# Substitutions in a nanobody against a VOC domain-containing protein

The target was a VOC domain-containing protein: MIDHLDHLVLTSTDAGATIDFYTRVLGMQLETFGENRVAFRFGNQKINLHVRGEEFEPKAHLPVPGALDLCFIASIPLDAVIERLGAAGWPIVQGPVARTGATQKIRSVYVRDPDLNLIEISELAAP

The starting nanobody, numbered sequentially rather than by an antibody scheme: EVQLVESGGGLVQAGGSLRLFCAASGFTVKDYSMAWLRQAPGKRREWVATILNGGLTYYADSVKDRFTISRDNAKNTVSLQMNSLKPEDTAIYFCARYDVDEDDDPSGLAEYWGQGTQVTVSS

All structures and binding outcomes here were predicted computationally, and none was measured.

## 1. Tyr98Trp

In the Tyr98Trp mutant, predicted recognition of the target was poorer than in its parent, the starting design. Tyr98, in the nanobody's CDR3, had rested against Ile19, Asp20 and Thr23 of a target helix and hydrogen-bonded to Asp20. With tryptophan, no reliable binding arrangement emerged. The larger ring, which lacks tyrosine's hydroxyl, probably fitted the helix less well, and the substitution was dropped.

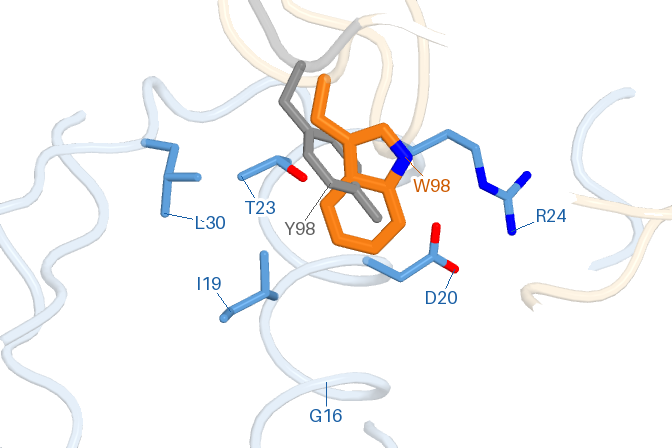
Tyr98Trp laid onto the parent's pose, with the old side chain gray, the new one orange and target residues, including Ile19, Asp20 and Thr23, blue. In every panel, a dashed line is a polar contact in that particular model; some don't hold up in repeat predictions, and the text doesn't count them.

## 2. Leu52Tyr

As a variant of the same parent, Leu52Tyr was predicted to be a weaker binder. Leu52, in CDR2, had only grazed the target's Ile19, Leu30 and Val38, and the mutant could not be placed with confidence. A bigger side chain can sometimes tighten a loose hydrophobic contact, but this space may have been too narrow for a rigid ring with a polar tip. Leucine stayed.

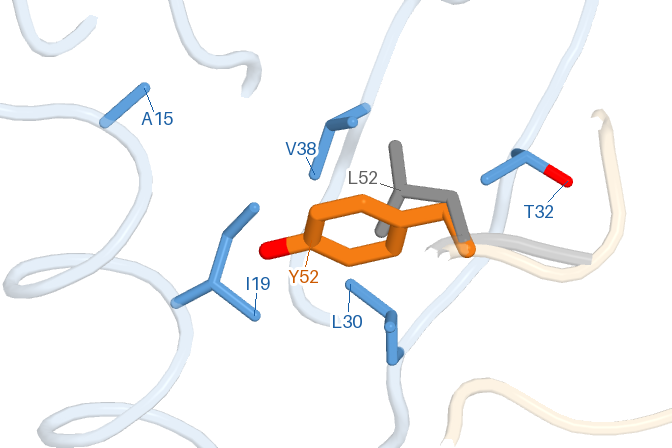
Leu52Tyr laid onto the parent's pose, beside target Ile19, Leu30 and Val38.

## 3. Asp101Pro

Against the parent, Asp101Pro came out stronger in predicted binding. Neither residue at this CDR3 position touched the target consistently, so direct contacts did not explain the gain. Farther along the loop, Leu109 picked up packing against target Ile76 and a backbone hydrogen bond to target Arg84. Proline restricts the backbone and may have favored a useful loop shape. This mutant became the parent.

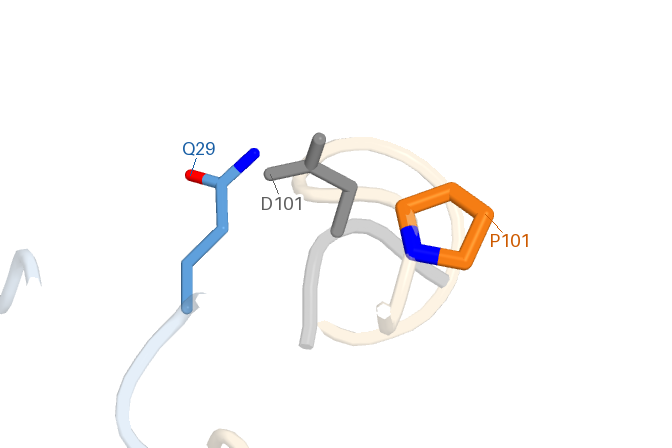
Asp101Pro, shown with target Gln29.

## 4. Leu109Tyr

The Leu109Tyr mutant was modelled as a far weaker binder than the new parent. Leu109, in CDR3, had lain against the target's Ile76 and Arg84, with a backbone hydrogen bond to the latter. Tyrosine left the complex without a dependable structure. Leucine suits nonpolar surfaces such as isoleucine and the stem of arginine, whereas the longer ring may have crowded them. The parent was kept.

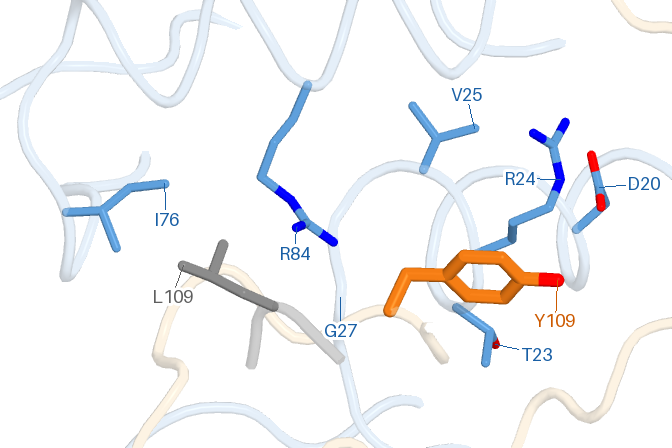
Leu109Tyr laid onto the parent's pose, with target Arg24, Ile76 and Arg84.

## 5. Tyr98Asn

Swapping in Tyr98Asn left the nanobody a much weaker predicted binder. In this parent, Tyr98 touched target Ile19, Asp20, Thr23, Arg24 and Leu30 and still hydrogen-bonded to Asp20. The mutant's placement was uncertain. Asparagine can form hydrogen bonds too, but it was probably too short and polar to replace a ring spanning the helix and the neighboring strand.

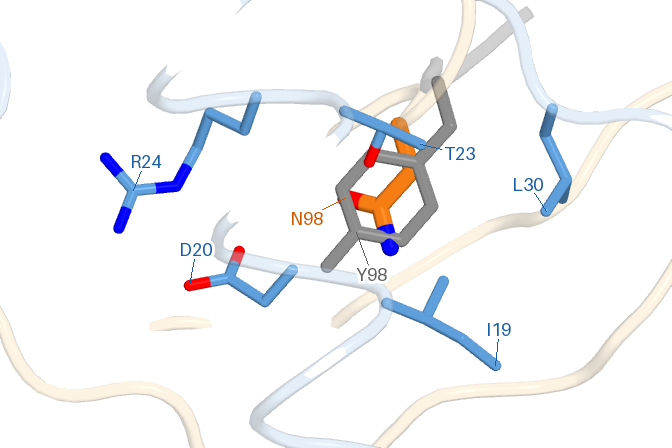
Tyr98Asn among target Ile19, Asp20, Thr23, Arg24 and Leu30.

## 6. Tyr58Val

With Tyr58Val, computed recognition of the target was far poorer than the parent's. Tyr58, in CDR2, had covered Ala15, Gly16 and Ile19 of the target helix, and valine gave no convincing complex. Alanine and glycine leave a shallow surface on which an aromatic ring can lie, and the short, branched valine likely could not reach across it.

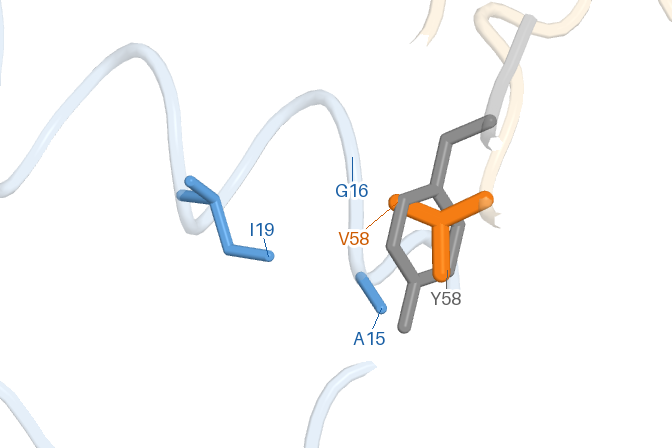
Tyr58Val beside target Ala15, Gly16 and Ile19.

## 7. Ser33Tyr

As a variant of the parent, Ser33Tyr was expected to bind much more weakly. Ser33, in CDR1, had made only glancing contact with the target's strand residues Leu30 and Thr32. With tyrosine there, the nanobody had no well-defined position on the target. Serine's light contact did not necessarily mean spare room, and its small size may have let the neighboring loops approach.

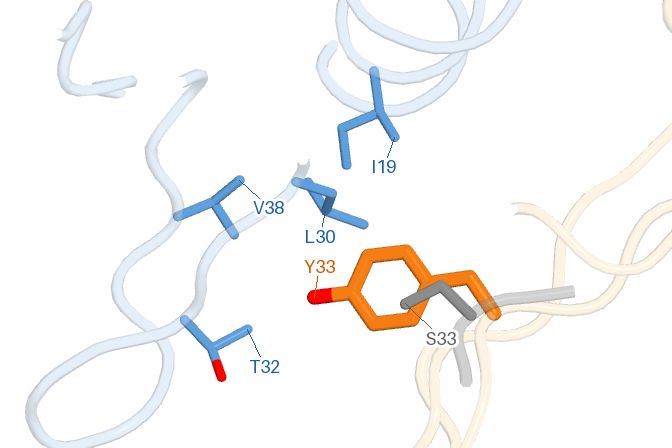
Ser33Tyr with target Ile19, Leu30, Thr32 and Val38.

## 8. Ser33Trp

Set against the parent, Ser33Trp was far weaker in predicted binding. Serine's faint contact with target Leu30 and Thr32 again gave way to an unreliable complex. Two large aromatics had now fared alike, which suggested a lack of space at this CDR1 position, although no small replacement was tested. Ser33 was retained.

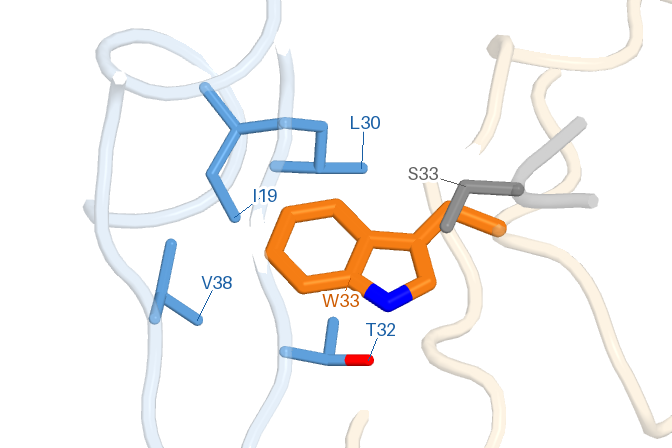
Ser33Trp with target Ile19, Leu30, Thr32 and Val38.

## 9. Tyr98Trp with Pro101

The Tyr98Trp mutant of the Pro101 parent was predicted to be a far weaker binder than that parent. Tyrosine had been surrounded by target Ile19, Asp20, Thr23, Arg24 and Leu30, whereas tryptophan once more yielded no trustworthy arrangement. The proline had apparently done nothing to accommodate the bigger ring, and being aromatic was not enough at this position.

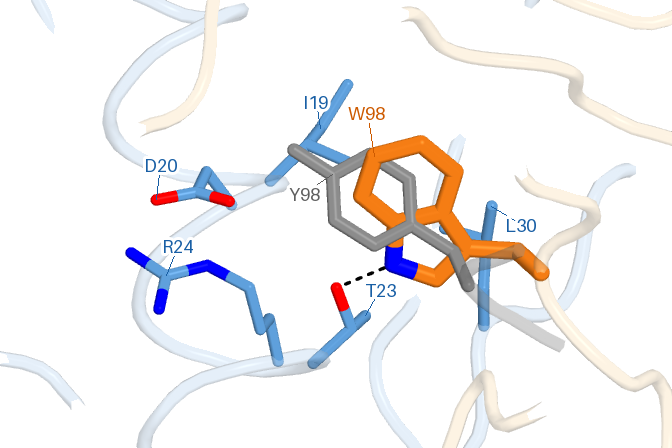
Tyr98Trp among target Ile19, Asp20, Thr23, Arg24 and Leu30.

## 10. Tyr58Ile

Introducing Tyr58Ile left the nanobody with much weaker computed binding. The parent's ring had lain over target Ala15, Gly16 and Ile19, but the mutant could not be positioned reliably. Isoleucine is larger than valine and strongly hydrophobic, yet it also did badly. This part of the helix therefore seemed to need the reach or flat face of tyrosine.

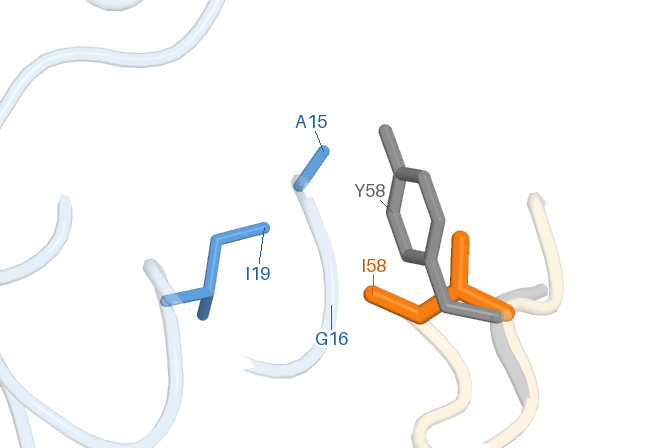
Tyr58Ile laid onto the parent's pose, beside target Ala15, Gly16 and Ile19.

## 11. Glu111Leu

In the Glu111Leu mutant, predicted recognition of the target was far better than in the parent. Glu111, in CDR3, had formed a salt bridge with target Arg84, while leucine settled against target Thr23 and Arg24. The nanobody's Ser107 gained a backbone hydrogen bond to Arg84, and its Ala110 met target Gly27. Meanwhile, Tyr98 lost both its packing and its hydrogen bond with target Asp20, and Leu109 left target Ile76.

Covering the nonpolar parts of threonine and arginine may have been worth more than the salt bridge, since charged groups must shed water to pair. The Tyr98 hydrogen bond also appeared dispensable. This mutant, carrying Pro101 and Leu111, became the parent.

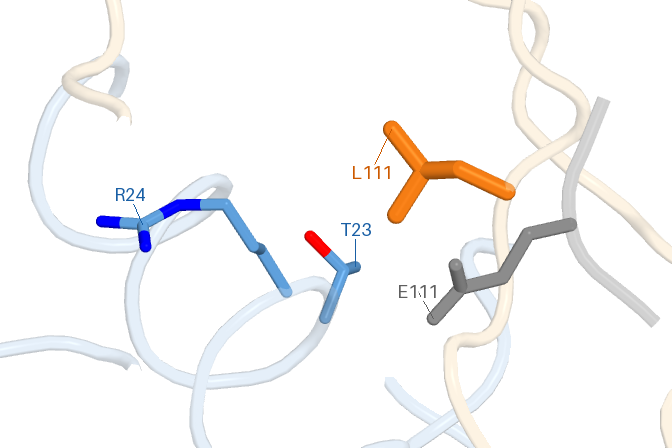
Glu111Leu beside target Thr23 and Arg24, with the old binder laid onto the new pose.

## 12. Ala110Gly

As a variant of this new parent, Ala110Gly was a weaker predicted binder. Ala110, in CDR3, had sat against Gly27 in a target loop. Glycine merely brushed target Gln29, and the adjacent Leu111 lost contact with target Thr23. Removing the methyl group took away a small packing surface and may have loosened the backbone that positioned the leucine.

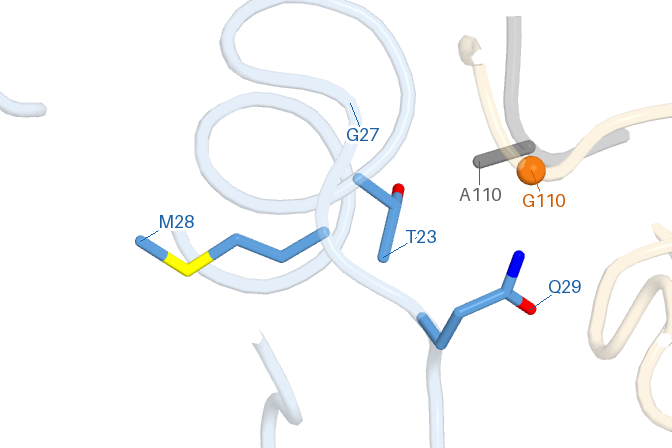
Ala110Gly with target Thr23, Gly27 and Gln29.

## 13. Ala110Lys

Compared with the parent, Ala110Lys was weaker in modelled binding. Lysine kept alanine's contact with target Gly27, but the nanobody's Leu111 again parted from target Thr23. Touching Gly27 was thus not sufficient. The long, charged side chain may have disturbed how this stretch of CDR3 sat, and alanine stayed.

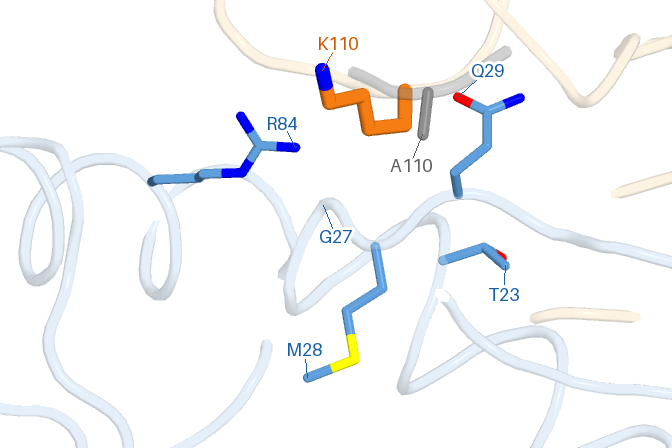
Ala110Lys with target Thr23, Gly27, Gln29 and Arg84.

## 14. Tyr98Ile

The Tyr98Ile mutant was computed to be a much weaker binder than the parent. Tyrosine's packing against target Ile19, Thr23 and Leu30 was replaced by a backbone hydrogen bond to Thr23, and the nanobody shifted on the target. Its framework Arg44 reached target Pro91, while Leu109 gained contact with target Ile76 and a backbone hydrogen bond to target Arg84.

In exchange, the nanobody's Ser107, Ala110 and Leu111 lost their respective contacts with Arg84, Gly27 and Thr23. Because the parent already lacked the hydrogen bond to target Asp20, the result pointed to the shape of the tyrosine ring as the likely anchor.

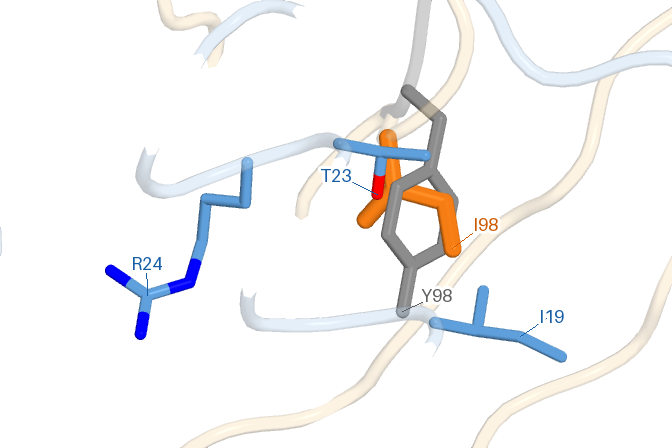
Tyr98Ile beside target Ile19, Thr23 and Arg24, with the old binder laid onto the new pose.

## 15. Ala110Glu

Swapping in Ala110Glu made the nanobody a far weaker predicted binder. Alanine had touched target Gly27, but glutamate found no lasting partner. The nanobody's Val100 gained contact with target Gln29, while Ser107 lost its backbone hydrogen bond to target Arg84 and Leu111 came away from target Thr23. An unpaired negative charge may have added to the cost of replacing alanine, which remained in the parent.

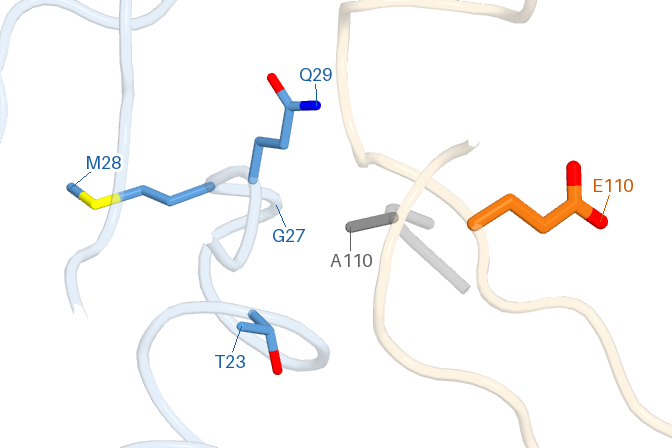
Ala110Glu with target Thr23, Gly27 and Gln29.

## 16. Leu56His

In the Leu56His mutant, predicted recognition of the target was about the same as the parent's. Both leucine and histidine at this CDR2 position leaned on Asn36 in a target loop. That polar neighbor seemed to accept either an aliphatic side chain or a polar ring of moderate size. With no clear gain, the substitution was not carried forward.

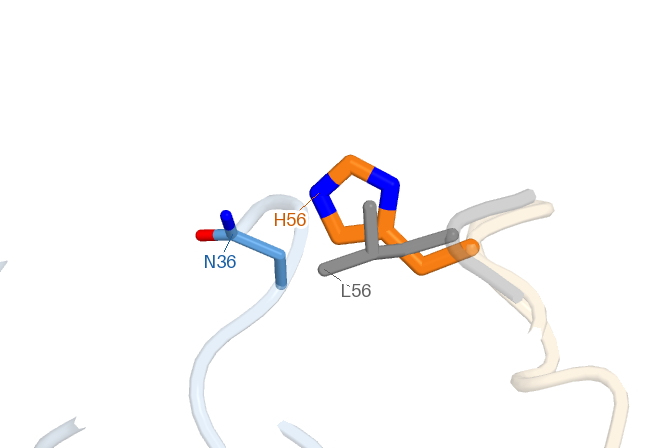
Leu56His beside target Asn36.

## 17. Asp99Arg

As a variant of the parent, Asp99Arg was predicted to be a stronger binder. Asp99, in CDR3, had only skimmed the target's strand residues Gln29 and Leu30. Arginine lay against Gln29, and its backbone hydrogen-bonded to the backbone of Leu30. The nanobody's Pro101 also came to rest on target Gln29, Glu31 and Arg41, although backbone hydrogen bonds from Val100 to target Gln29 and from Ser107 to target Arg84 were lost.

Arg99 formed no salt bridge, so the benefit plausibly came from its long side chain and a closer fit of the loop along the strand. The substitution was kept.

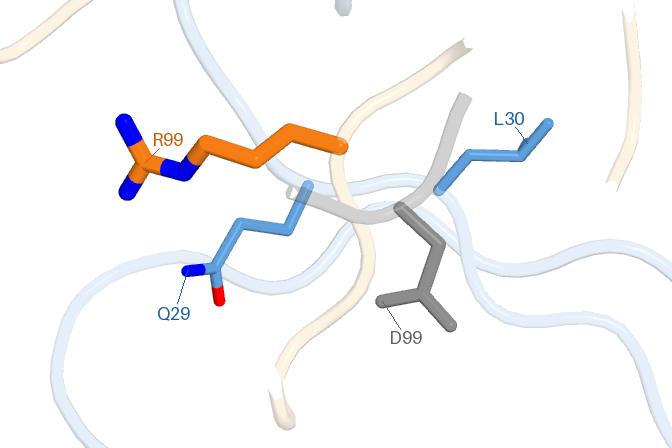
Asp99Arg beside target Gln29 and Leu30.

## The best design and what this target wants

The best design combined Asp99Arg, Asp101Pro and Glu111Leu. It had a confidently modelled interface and was predicted to bind far better than the starting nanobody.

Its sequence: EVQLVESGGGLVQAGGSLRLFCAASGFTVKDYSMAWLRQAPGKRREWVATILNGGLTYYADSVKDRFTISRDNAKNTVSLQMNSLKPEDTAIYFCARYRVPEDDDPSGLALYWGQGTQVTVSS

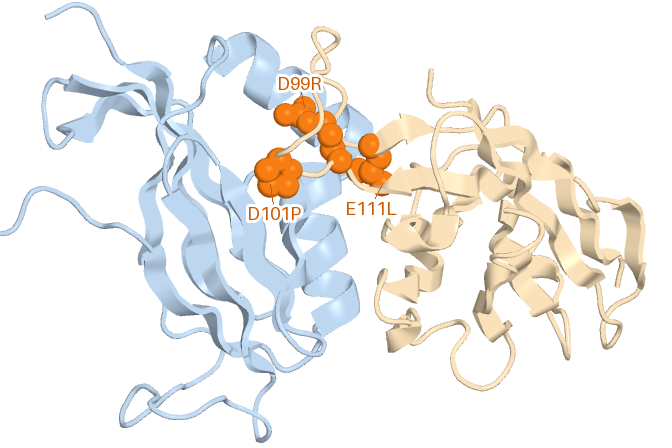
The whole final complex, with the target pale blue, the nanobody pale orange and the Arg99, Pro101 and Leu111 side chains as orange spheres.

The predictions favored tyrosine at nanobody positions 58 and 98, the first over target Ala15, Gly16 and Ile19 and the second across target Ile19, Thr23 and Leu30. Framework residues also covered the helix, with Trp47 on target Gly16, Ala17 and Asp20, and Leu37 and Trp113 on target Arg24. In CDR2, Asn53 hydrogen-bonded to target Thr32. These supporting positions were never varied, so their preferences remained untested.

In CDR3, the predictions favored arginine at 99 and proline at 101 along the target strand, a small alanine at 110, and a nonpolar leucine over glutamate at 111. Both Ala110 and Leu111 ended up against target Arg24, so their earlier contacts with target Gly27 and Thr23 were apparently not essential. Position 56 in CDR2 accepted either leucine or histidine.

The substitutions to avoid, by these predictions, were bulky aromatics at 33, 52 and 109, branched aliphatics in place of either key tyrosine, tryptophan or asparagine at 98, and glycine or long charged side chains at 110. Overall, they favored a close fit against the target's helix and adjoining strand, even at the cost of an individual salt bridge or hydrogen bond.